# Editing a minibinder against a DinB-like protein

The binder covers a helical surface on a DinB-like domain-containing protein from Moritella. Two stretches of the target's chain form this patch, mixing nonpolar side chains with charged and polar ones.

Target sequence: MVIDPVEQFRMVIKGNIEGVDQGVALLTSMTNDQYCMRAKPYVNSCIGEHLRHVLDLYYALKEHVGIIDYDVRRRGALVESCRVTGLCELHKIKTWLLSLQPSMMNNKMIMSTEISMVDTLVAQVETSLIRELIFVSSHAVHHYALMDISAKLCDFDTPDNMGVAPATLTALRNDASCVQ

Starting binder, 69 residues: MAEIVHLIFEREDPEEITDLDVFKRGGEYIAVVEKTDKKGKPYYNVYYFNEDYKLLRTETLTEEEMPNF

Co-folded model of the target and the binder:
């Protein structure tokens, strides 16, 4: 199947918005105390820290000037401990995603990231808005899965299908429809 | 639920929100926005939406006036 590039751009935006809304649903389902709980000794991070990381990726993409630097981290920011701040930042990212136009999809951009576990080595590569939106949304799913595990370890409920990859959800829907 | 939160942030200054809870009750979504007055006392803006996310009514309540949801 050949997909029109403008339609593909809109599909990528839709997927990102679904991911942001999943984060909103998660935060809405918990208290601020739960947002800050650490499932020690198994997990040293809280849900707030995972969400801050997801938001840092989106802000790096949204606010870049020439170079997208995914290594900028707001460690210790209020969003790590304030659930309402997390909801507000998710809302701002959703608003930004809704503002994106197909004319932006071919803008050239440079992505910068550290690539070595042992040395300070920075890679810079040419990329596109669509490619980076796919990367960021996939990373968000990873963190939602970790947040879901943390919630379960802390004995509180989360929305269905937290952190389940899009391809896995498609497979689950197809199995259900085959029963018909 | 996520759409209700989005609608609240379109109407409220997030820096003024102390807490935000959303409930579903009797075919309505109820969003309770906690804020703090100048004296440090909590007060609440309560928003009521139907199942199609249309705003039905709002109330501003003190802690004493708050019903159980």
């Amino acid at each position: 199947m050949v997909i029109d590039p403008v339609e593909q751009f809109r599909m990528v935006i839709k997927g990102n918005i679904e991911g942001v809304d999943q984060g909103v649903a998660l935060l809405t389902s918990m208290t601020n105390d739960q947002y800050c709980m650490r499932a020690k000794p198994y997990v040293n991070s809280c849900i707030g820290e995972h969400l801050r990381h997801v938001l840092d990726l989106y802000y790096a993409l949204k606010e870049h000037v020439g170079i997208i630097d995914y290594d900028v981290r707001r460690r210790g920011a209020l969003v790590e401990s304030c659930r309402v701040t997390g909801l507000c930042e998710l809302h701002k990212i959703k608003t930004w995603l809704l503002s994106l136009q197909p004319s932006m999809m071919n803008n050239k951009m440079i992505m910068s990231t550290e690539i070595s576990m042992v040395d300070t080595l920075v890679a810079q590569v040419e990329t596109s808005l669509i490619r980076e939106l796919i990367f960021v949304s996939s990373h968000a799913v990873h963190h939602y899965a970790l947040m879901d595990i943390s919630a379960k370890l802390c004995d509180f409920d989360t929305p269905d299908n937290m952190g389940v990859a899009p391809a896995t959800l498609t497979a689950l829907r197809n199995d259900a429809s085959c029963v018909q | 639920m996520a759409e209700i939160v989005h609608l609240i942030f379109e109407r409220e200054d997030p820096e003024e929100i102390t807490d935000l809870d959303v409930f579903k009750r009797g075919g309505e979504y109820i969003a309770v926005v906690e804020k703090t007055d100048k004296k440090g006392k909590p007060y609440y803006n309560v928003y009521y939406f139907n199942e199609d996310y249309k705003l039905l009514r709002t109330e501003t309540l003190t802690e004493e006036e708050m019903p159980n949801f």

One stretch supplies the target's Asp21, Val24 and Thr28, and the other its Arg83, Val84, Leu87, Cys88, His91, Lys92 and Lys94. The binder meets them with its first helix, its first strand and the loop between the two.

Every structure and effect described here is computed, not measured. Each round makes one edit to the binder and compares the result with the baseline, the best design up to that point.

## Round 1: Asp19 to Ala

The binder's Asp19, in the first strand, forms a salt bridge with the target's Arg83. Which is expected to bind more tightly, the Ala variant or the baseline?

Prediction: The baseline, so it stays.

Ala19 only grazes the target's Val84. A methyl group cannot pair with arginine's positive charge, and the lost salt bridge probably explains the drop.

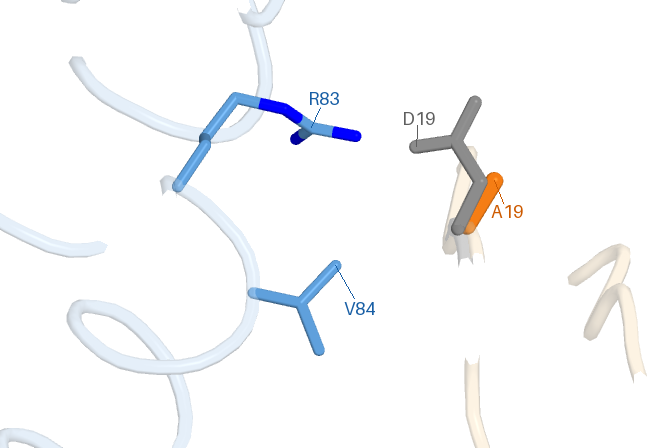
Asp19 to Ala near the target's Arg83 and Val84, with the old side chain gray, the new one orange and target residues blue. These views use one predicted model apiece and draw its polar contacts as dashes; some don't hold up in repeat predictions, and the text doesn't count them.

## Round 2: Pro14 to Met

The binder's Pro14 sits in the loop and rests against the target's Cys88. Would Met be a step backward?

Prediction: No, a step forward, and Met14 enters the baseline.

Met14 keeps the Cys88 contact and also reaches the target's His91 and Lys92. Its long, flexible side chain likely covers surface that proline's compact ring cannot.

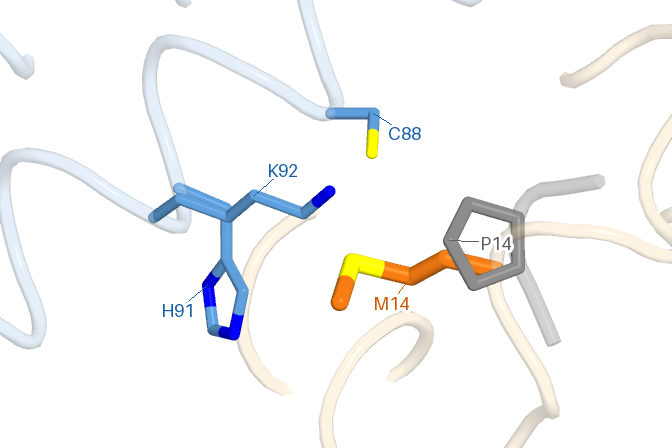
Pro14 to Met, with the target's Cys88, His91 and Lys92.

## Round 3: Met14 to Ile

The binder's Met14 now lies across the target's Cys88, His91 and Lys92. True or false: Ile would boost the predicted affinity.

Prediction: False; affinity goes down, and Met14 remains.

Ile14 touches only Cys88. Isoleucine is nonpolar too, but it is shorter and branched, which suggests that this position needs reach as well as hydrophobicity.

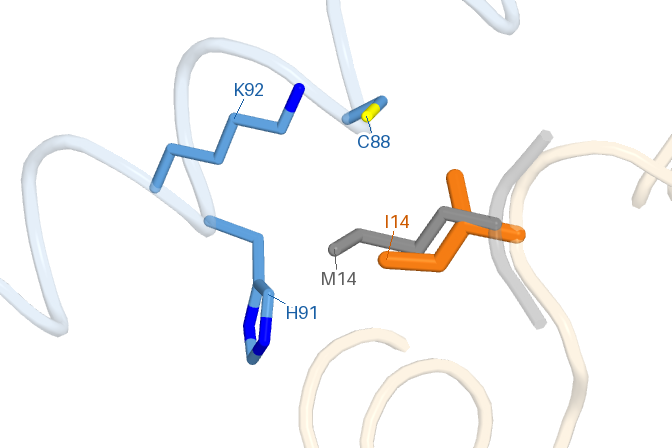
Met14 to Ile, with the target's Cys88, His91 and Lys92.

## Round 4: Asn50 to Ser

The binder's Asn50, in a later loop, has no lasting contact with the target. Does the Ser variant or the baseline hold on more tightly in the model?

Prediction: Neither; they look equivalent, and Asn50 stays.

Ser50 makes no lasting contact either. Exchanging small polar residues away from the interface presumably leaves the binding surface undisturbed.

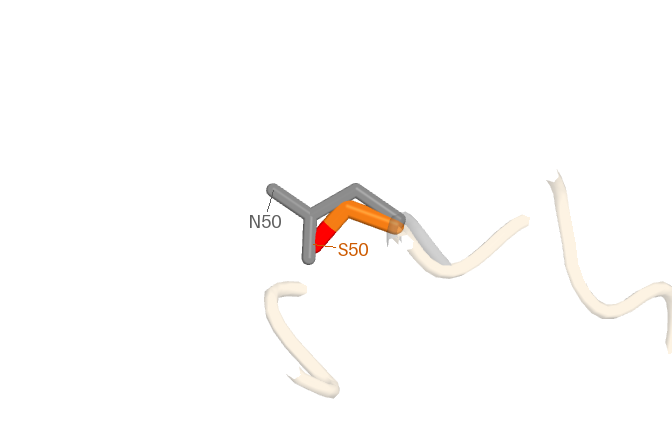
Asn50 to Ser, with no target residue near enough to draw.

## Round 5: Asp19 to Phe

The binder's strand residue Asp19 pairs with the target's Arg83. Would an aromatic ring here set the design back?

Prediction: Yes, binding worsens greatly. Asp19 is kept.

The variant has no reliable binding position, so its contacts cannot be read. Like Ala, Phe removes the negative charge, and its bulk may account for the larger loss.

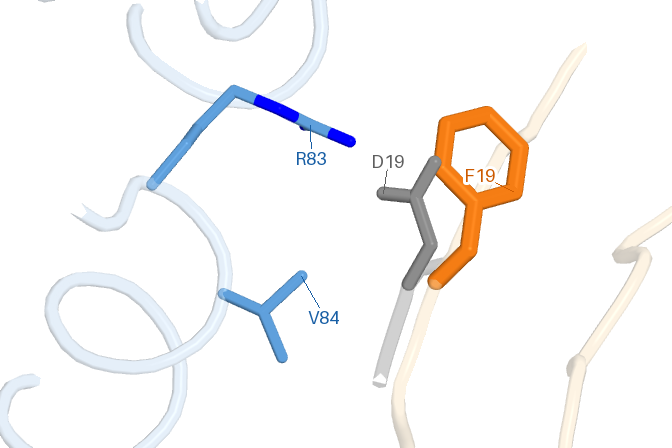
Asp19 to Phe, with the target's Arg83 and Val84.

## Round 6: Thr18 to Ser

The binder's Thr18, in the first strand, just brushes the target's Val84. True or false: Ser would raise the computed affinity.

Prediction: False; affinity stays about level, and the baseline is unchanged.

Ser18 brushes Val84 just as lightly. The methyl group that distinguishes threonine from serine seems to contribute little here.

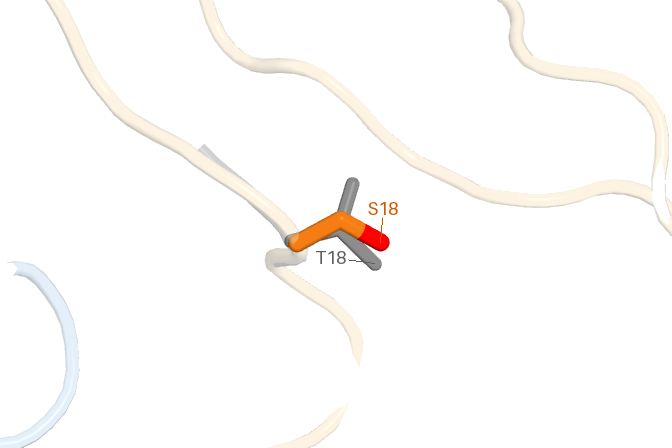
Thr18 to Ser, with no target residue close enough to appear.

## Round 7: Glu10 to Asp

The binder's Glu10, in the first helix, makes only glancing contact with the target's His91. Compare the Asp variant with the baseline: which is modelled to bind more tightly?

Prediction: The Asp variant, which becomes the baseline, carrying Met14 and Asp10.

Asp10 forms a hydrogen bond with His91. The charge is unchanged, but a side chain one carbon shorter appears to hold the carboxylate at a better distance from the histidine ring.

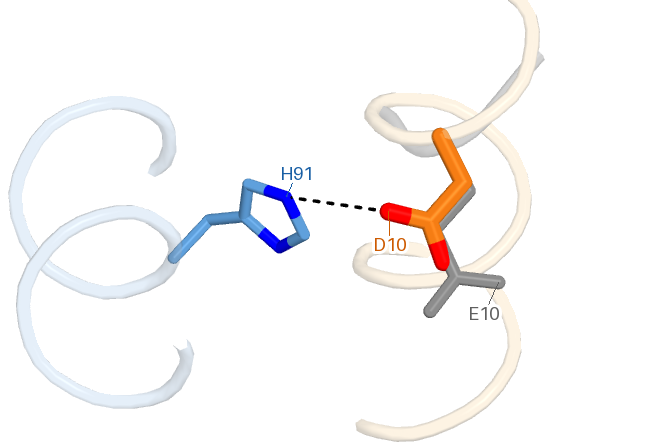
Glu10 to Asp, with the target's His91.

## Round 8: Leu20 to Met

The binder's Leu20, in the first strand, hydrogen-bonds through its backbone to the target's Arg83. Would Met be a step backward?

Prediction: Yes, binding worsens, so Leu20 stays.

Met20 makes the same backbone bond, and the contacts do not explain the loss. Leucine may simply support the strand better within the binder's own fold.

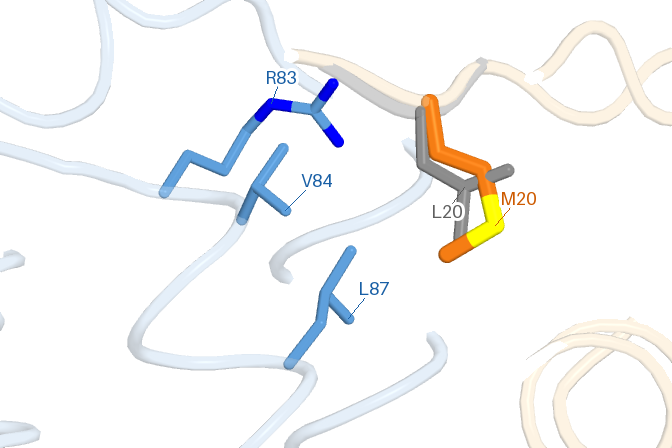
Leu20 to Met, with the target's Arg83, Val84 and Leu87.

## Round 9: Met14 to Pro

The binder's loop residue Met14 touches the target's Cys88, His91 and Lys92. True or false: with Asp10 in place, restoring Pro would boost the predicted affinity.

Prediction: False; affinity falls, and Met14 is retained.

Pro14 reaches only Cys88. The binder's Ile17 settles against the target's Val84, but that apparently cannot replace methionine's wider coverage.

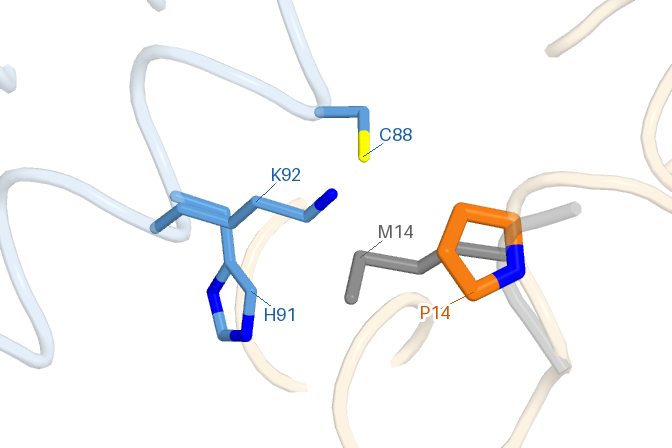
Met14 to Pro, with the target's Cys88, His91 and Lys92.

## Round 10: Val22 to Ala

The binder's Val22, in the first strand, sits against the target's Thr28. Which has the tighter predicted grip, the Ala variant or the baseline?

Prediction: The baseline, by a wide margin, so Val22 stays.

No dependable arrangement of the complex emerges. Valine's branched shape suits a strand and offers nonpolar surface to threonine's methyl group, and alanine probably gives up both advantages.

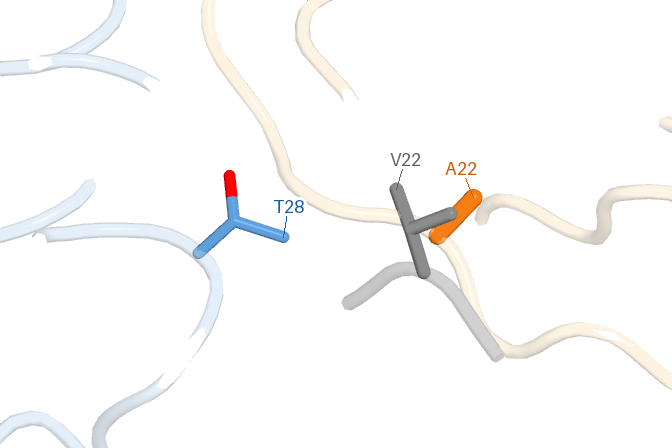
Val22 to Ala, laid onto the earlier design's pose, with the target's Thr28.

## Round 11: Asp21 to Gly

The binder's Asp21, in the same strand, forms a second salt bridge with the target's Arg83. Would Gly be a setback?

Prediction: Yes, binding worsens sharply. The binder keeps Asp21.

The variant cannot be placed on the target with confidence. Glycine removes the charge and also loosens the backbone, and either effect could be responsible.

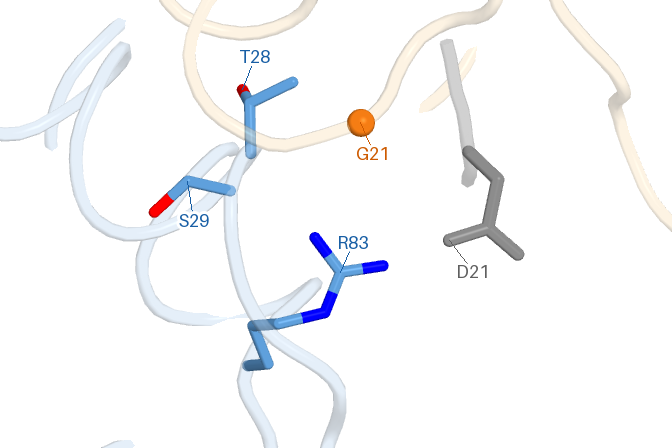
The binder's Asp21 to Gly, laid onto the earlier design's pose, with the target's Thr28, Ser29 and Arg83.

## Round 12: His6 to Leu

The binder's His6, in the first helix, hydrogen-bonds to the target's Asp21 and His91 and leans on its His91 and Lys94. True or false: Leu would strengthen the modelled binding.

Prediction: False; affinity drops steeply, and His6 remains.

How this variant would dock is uncertain. Leucine's side chain cannot make hydrogen bonds, so it likely breaks a polar link spanning both stretches of the target.

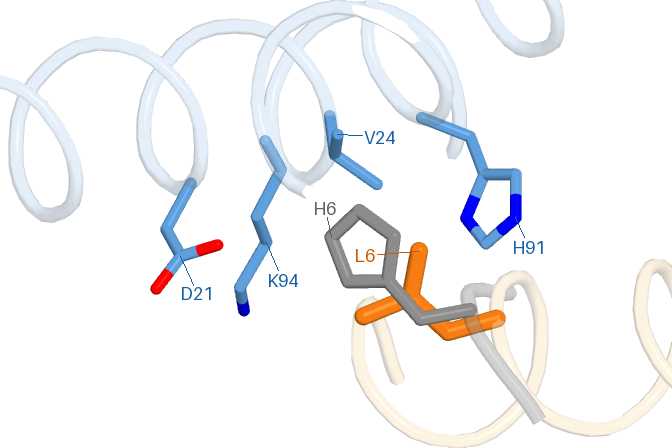
His6 to Leu, with the target's Asp21, Val24, His91 and Lys94.

## Round 13: Met14 to Val

From the loop, the binder's Met14 spans the target's Cys88, His91 and Lys92. Is the Val variant or the baseline expected to bind more tightly?

Prediction: The baseline, by far, and it carries on unchanged.

Val14 retains only Cys88, while the binder's Ile17 gains contact with the target's Val84. Like Pro and Ile, Val seems too short to reach His91 and Lys92. The contacts do not show why its loss is larger than theirs.

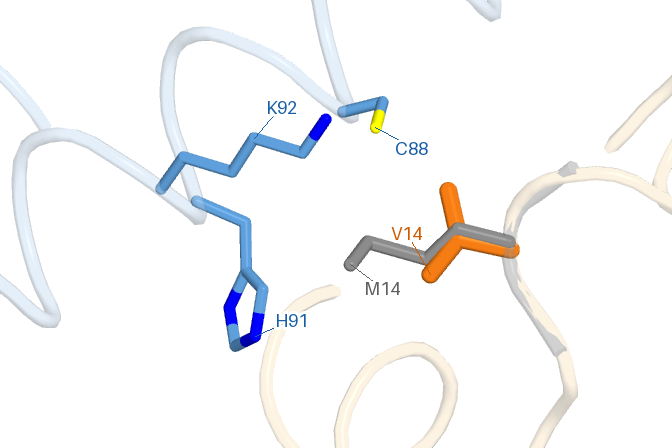
Met14 to Val, with the target's Cys88, His91 and Lys92.

## Round 14: Phe9 to Ile

The binder's Phe9, in the first helix, nestles against the target's Leu87, Cys88 and His91. Would Ile be a step backward?

Prediction: Yes, a long step backward in binding. Phe9 stays.

Ile9 touches the same three residues, but the binder's Met14 loses the target's His91, and its Ile17 picks up the target's Val84. Isoleucine branches right beside the backbone, which may sit awkwardly in this helix and shift the neighboring loop.

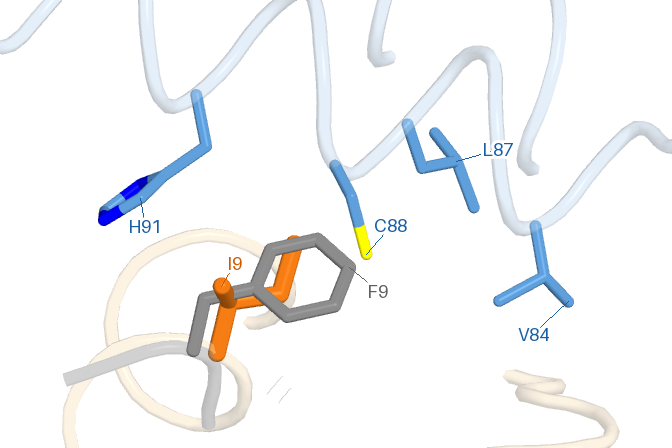
Phe9 to Ile, with the target's Val84, Leu87, Cys88 and His91.

## Round 15: Phe9 to His

The ring of the binder's Phe9 lies on the target's Leu87, Cys88 and His91. True or false: a histidine ring would improve the computed affinity.

Prediction: False; affinity goes far down, and the edit is dropped.

The variant finds no trustworthy position on the target. Histidine is much more polar than phenylalanine, and burying its nitrogens beside Leu87 and Cys88 is probably costly.

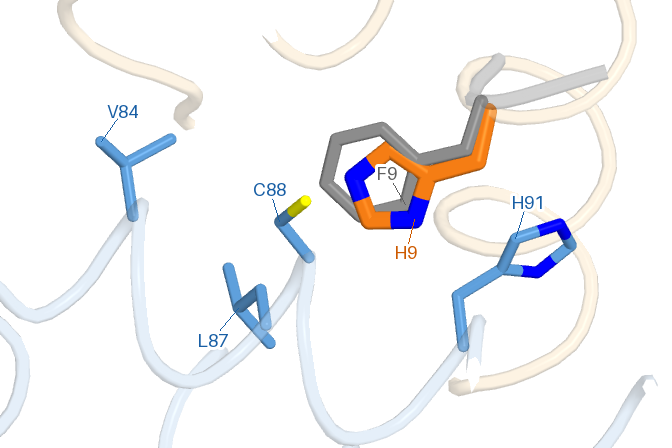
Phe9 to His, with the target's Val84, Leu87, Cys88 and His91.

## Round 16: Ile17 to Asp

In the baseline, the binder's loop residue Ile17 only skims the target's Val84. Which binds more tightly in the model, the Asp variant or the baseline?

Prediction: The baseline, by a large margin, so Ile17 stays.

The modelled complex is too uncertain to show contacts. A charge beside nonpolar Val84 may be unfavorable, or Ile17 may help hold the loop in shape. A light contact does not guarantee that a residue is free to change.

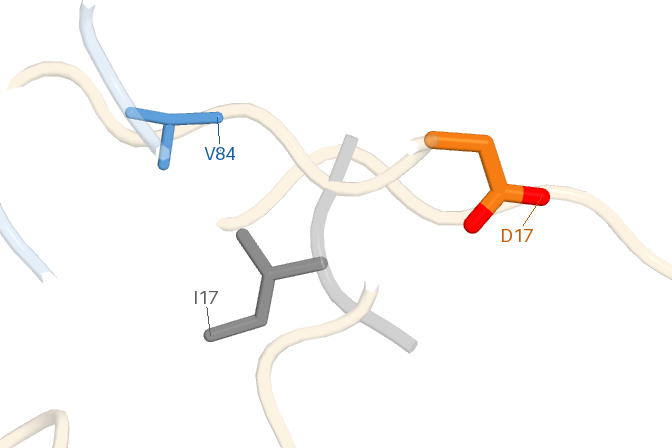
Ile17 to Asp, laid onto the earlier design's pose, with the target's Val84.

## Round 17: Phe9 to Leu

The binder's helix presents Phe9 to the target's Leu87, Cys88 and His91. Would Leu set the design back?

Prediction: No, binding improves. Leu9 joins Asp10 and Met14 in the baseline.

Leu9 touches the same three residues, so the contacts alone do not explain the gain. Leucine is nonpolar, unlike His, and branches farther from the backbone than Ile. It may also fit this spot more snugly than the larger Phe.

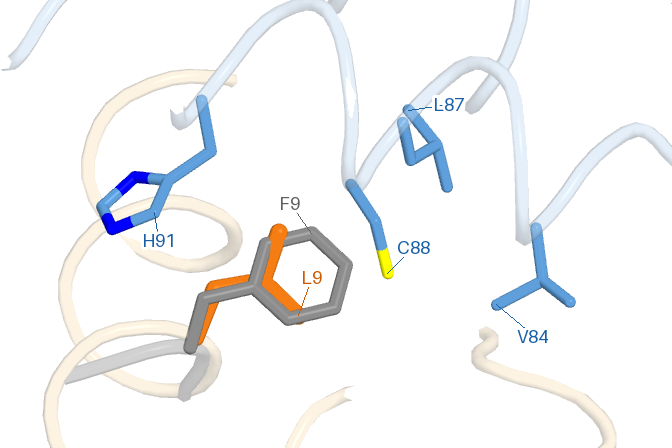
Phe9 to Leu, with the target's Val84, Leu87, Cys88 and His91.

## Round 18: Val22 to His

The binder's strand residue Val22 rests on the target's Thr28. True or false: His would boost the predicted affinity.

Prediction: False; affinity falls sharply, and Val22 remains.

His22 still touches Thr28, and the binder's Ile17 gains contact with the target's Val84. However, the binder's Asp21 loses its salt bridge with the target's Arg83. The larger ring may push the strand out of position. Taken with the Ala result, this suggests a need for something close to valine's size and shape.

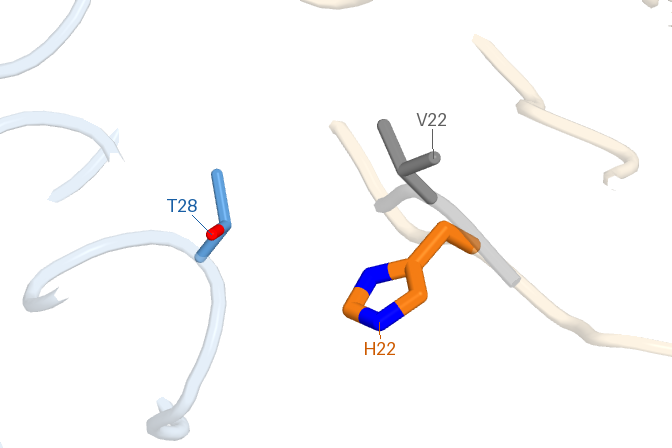
Val22 to His, with the target's Thr28.

## The resulting design

The best design carries Phe9 to Leu, Glu10 to Asp and Pro14 to Met. It is predicted to bind far better than the starting binder, and its interface is modelled with confidence.

Final binder: MAEIVHLILDREDMEEITDLDVFKRGGEYIAVVEKTDKKGKPYYNVYYFNEDYKLLRTETLTEEEMPNF

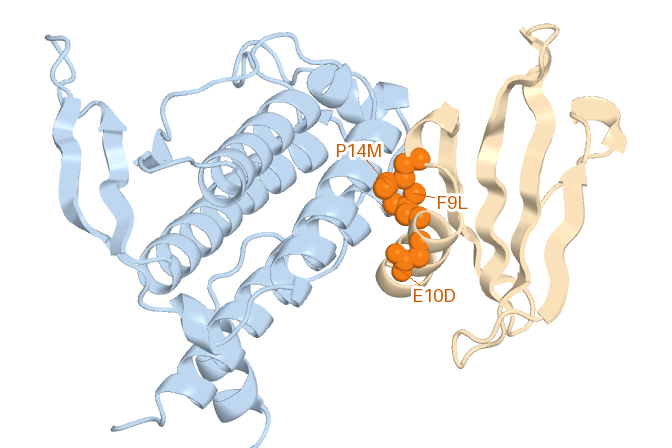
The whole final complex, with the target pale blue, the binder pale orange and the side chains that differ from the start as orange spheres.

## What this target wants from a binder

Around the target's Leu87, Cys88, His91 and Lys92, the predictions favor nonpolar side chains of a particular shape: Leu at binder position 9 and the long, flexible Met at 14. They also favor two hydrogen-bonding partners for the target's His91: the binder's short, acidic Asp10 and its His6, which bonds to the target's Asp21 as well.

At the target's Arg83, they favor acidic side chains at binder positions 19 and 21, with Leu20 between them supplying a backbone hydrogen bond. The target's Thr28 is best met by a compact, branched Val at binder position 22. The binder's Ala2 and Val5 complete the interface near the target's Val24, though neither is tested.

The predictions argue against removing either acid facing Arg83, making binder position 6 nonpolar, shortening 14, or putting Ile or His at 9. They also disfavor Asp at 17, Met at 20, and a smaller or bulkier residue at 22. Serine at binder position 18 or 50 makes little predicted difference.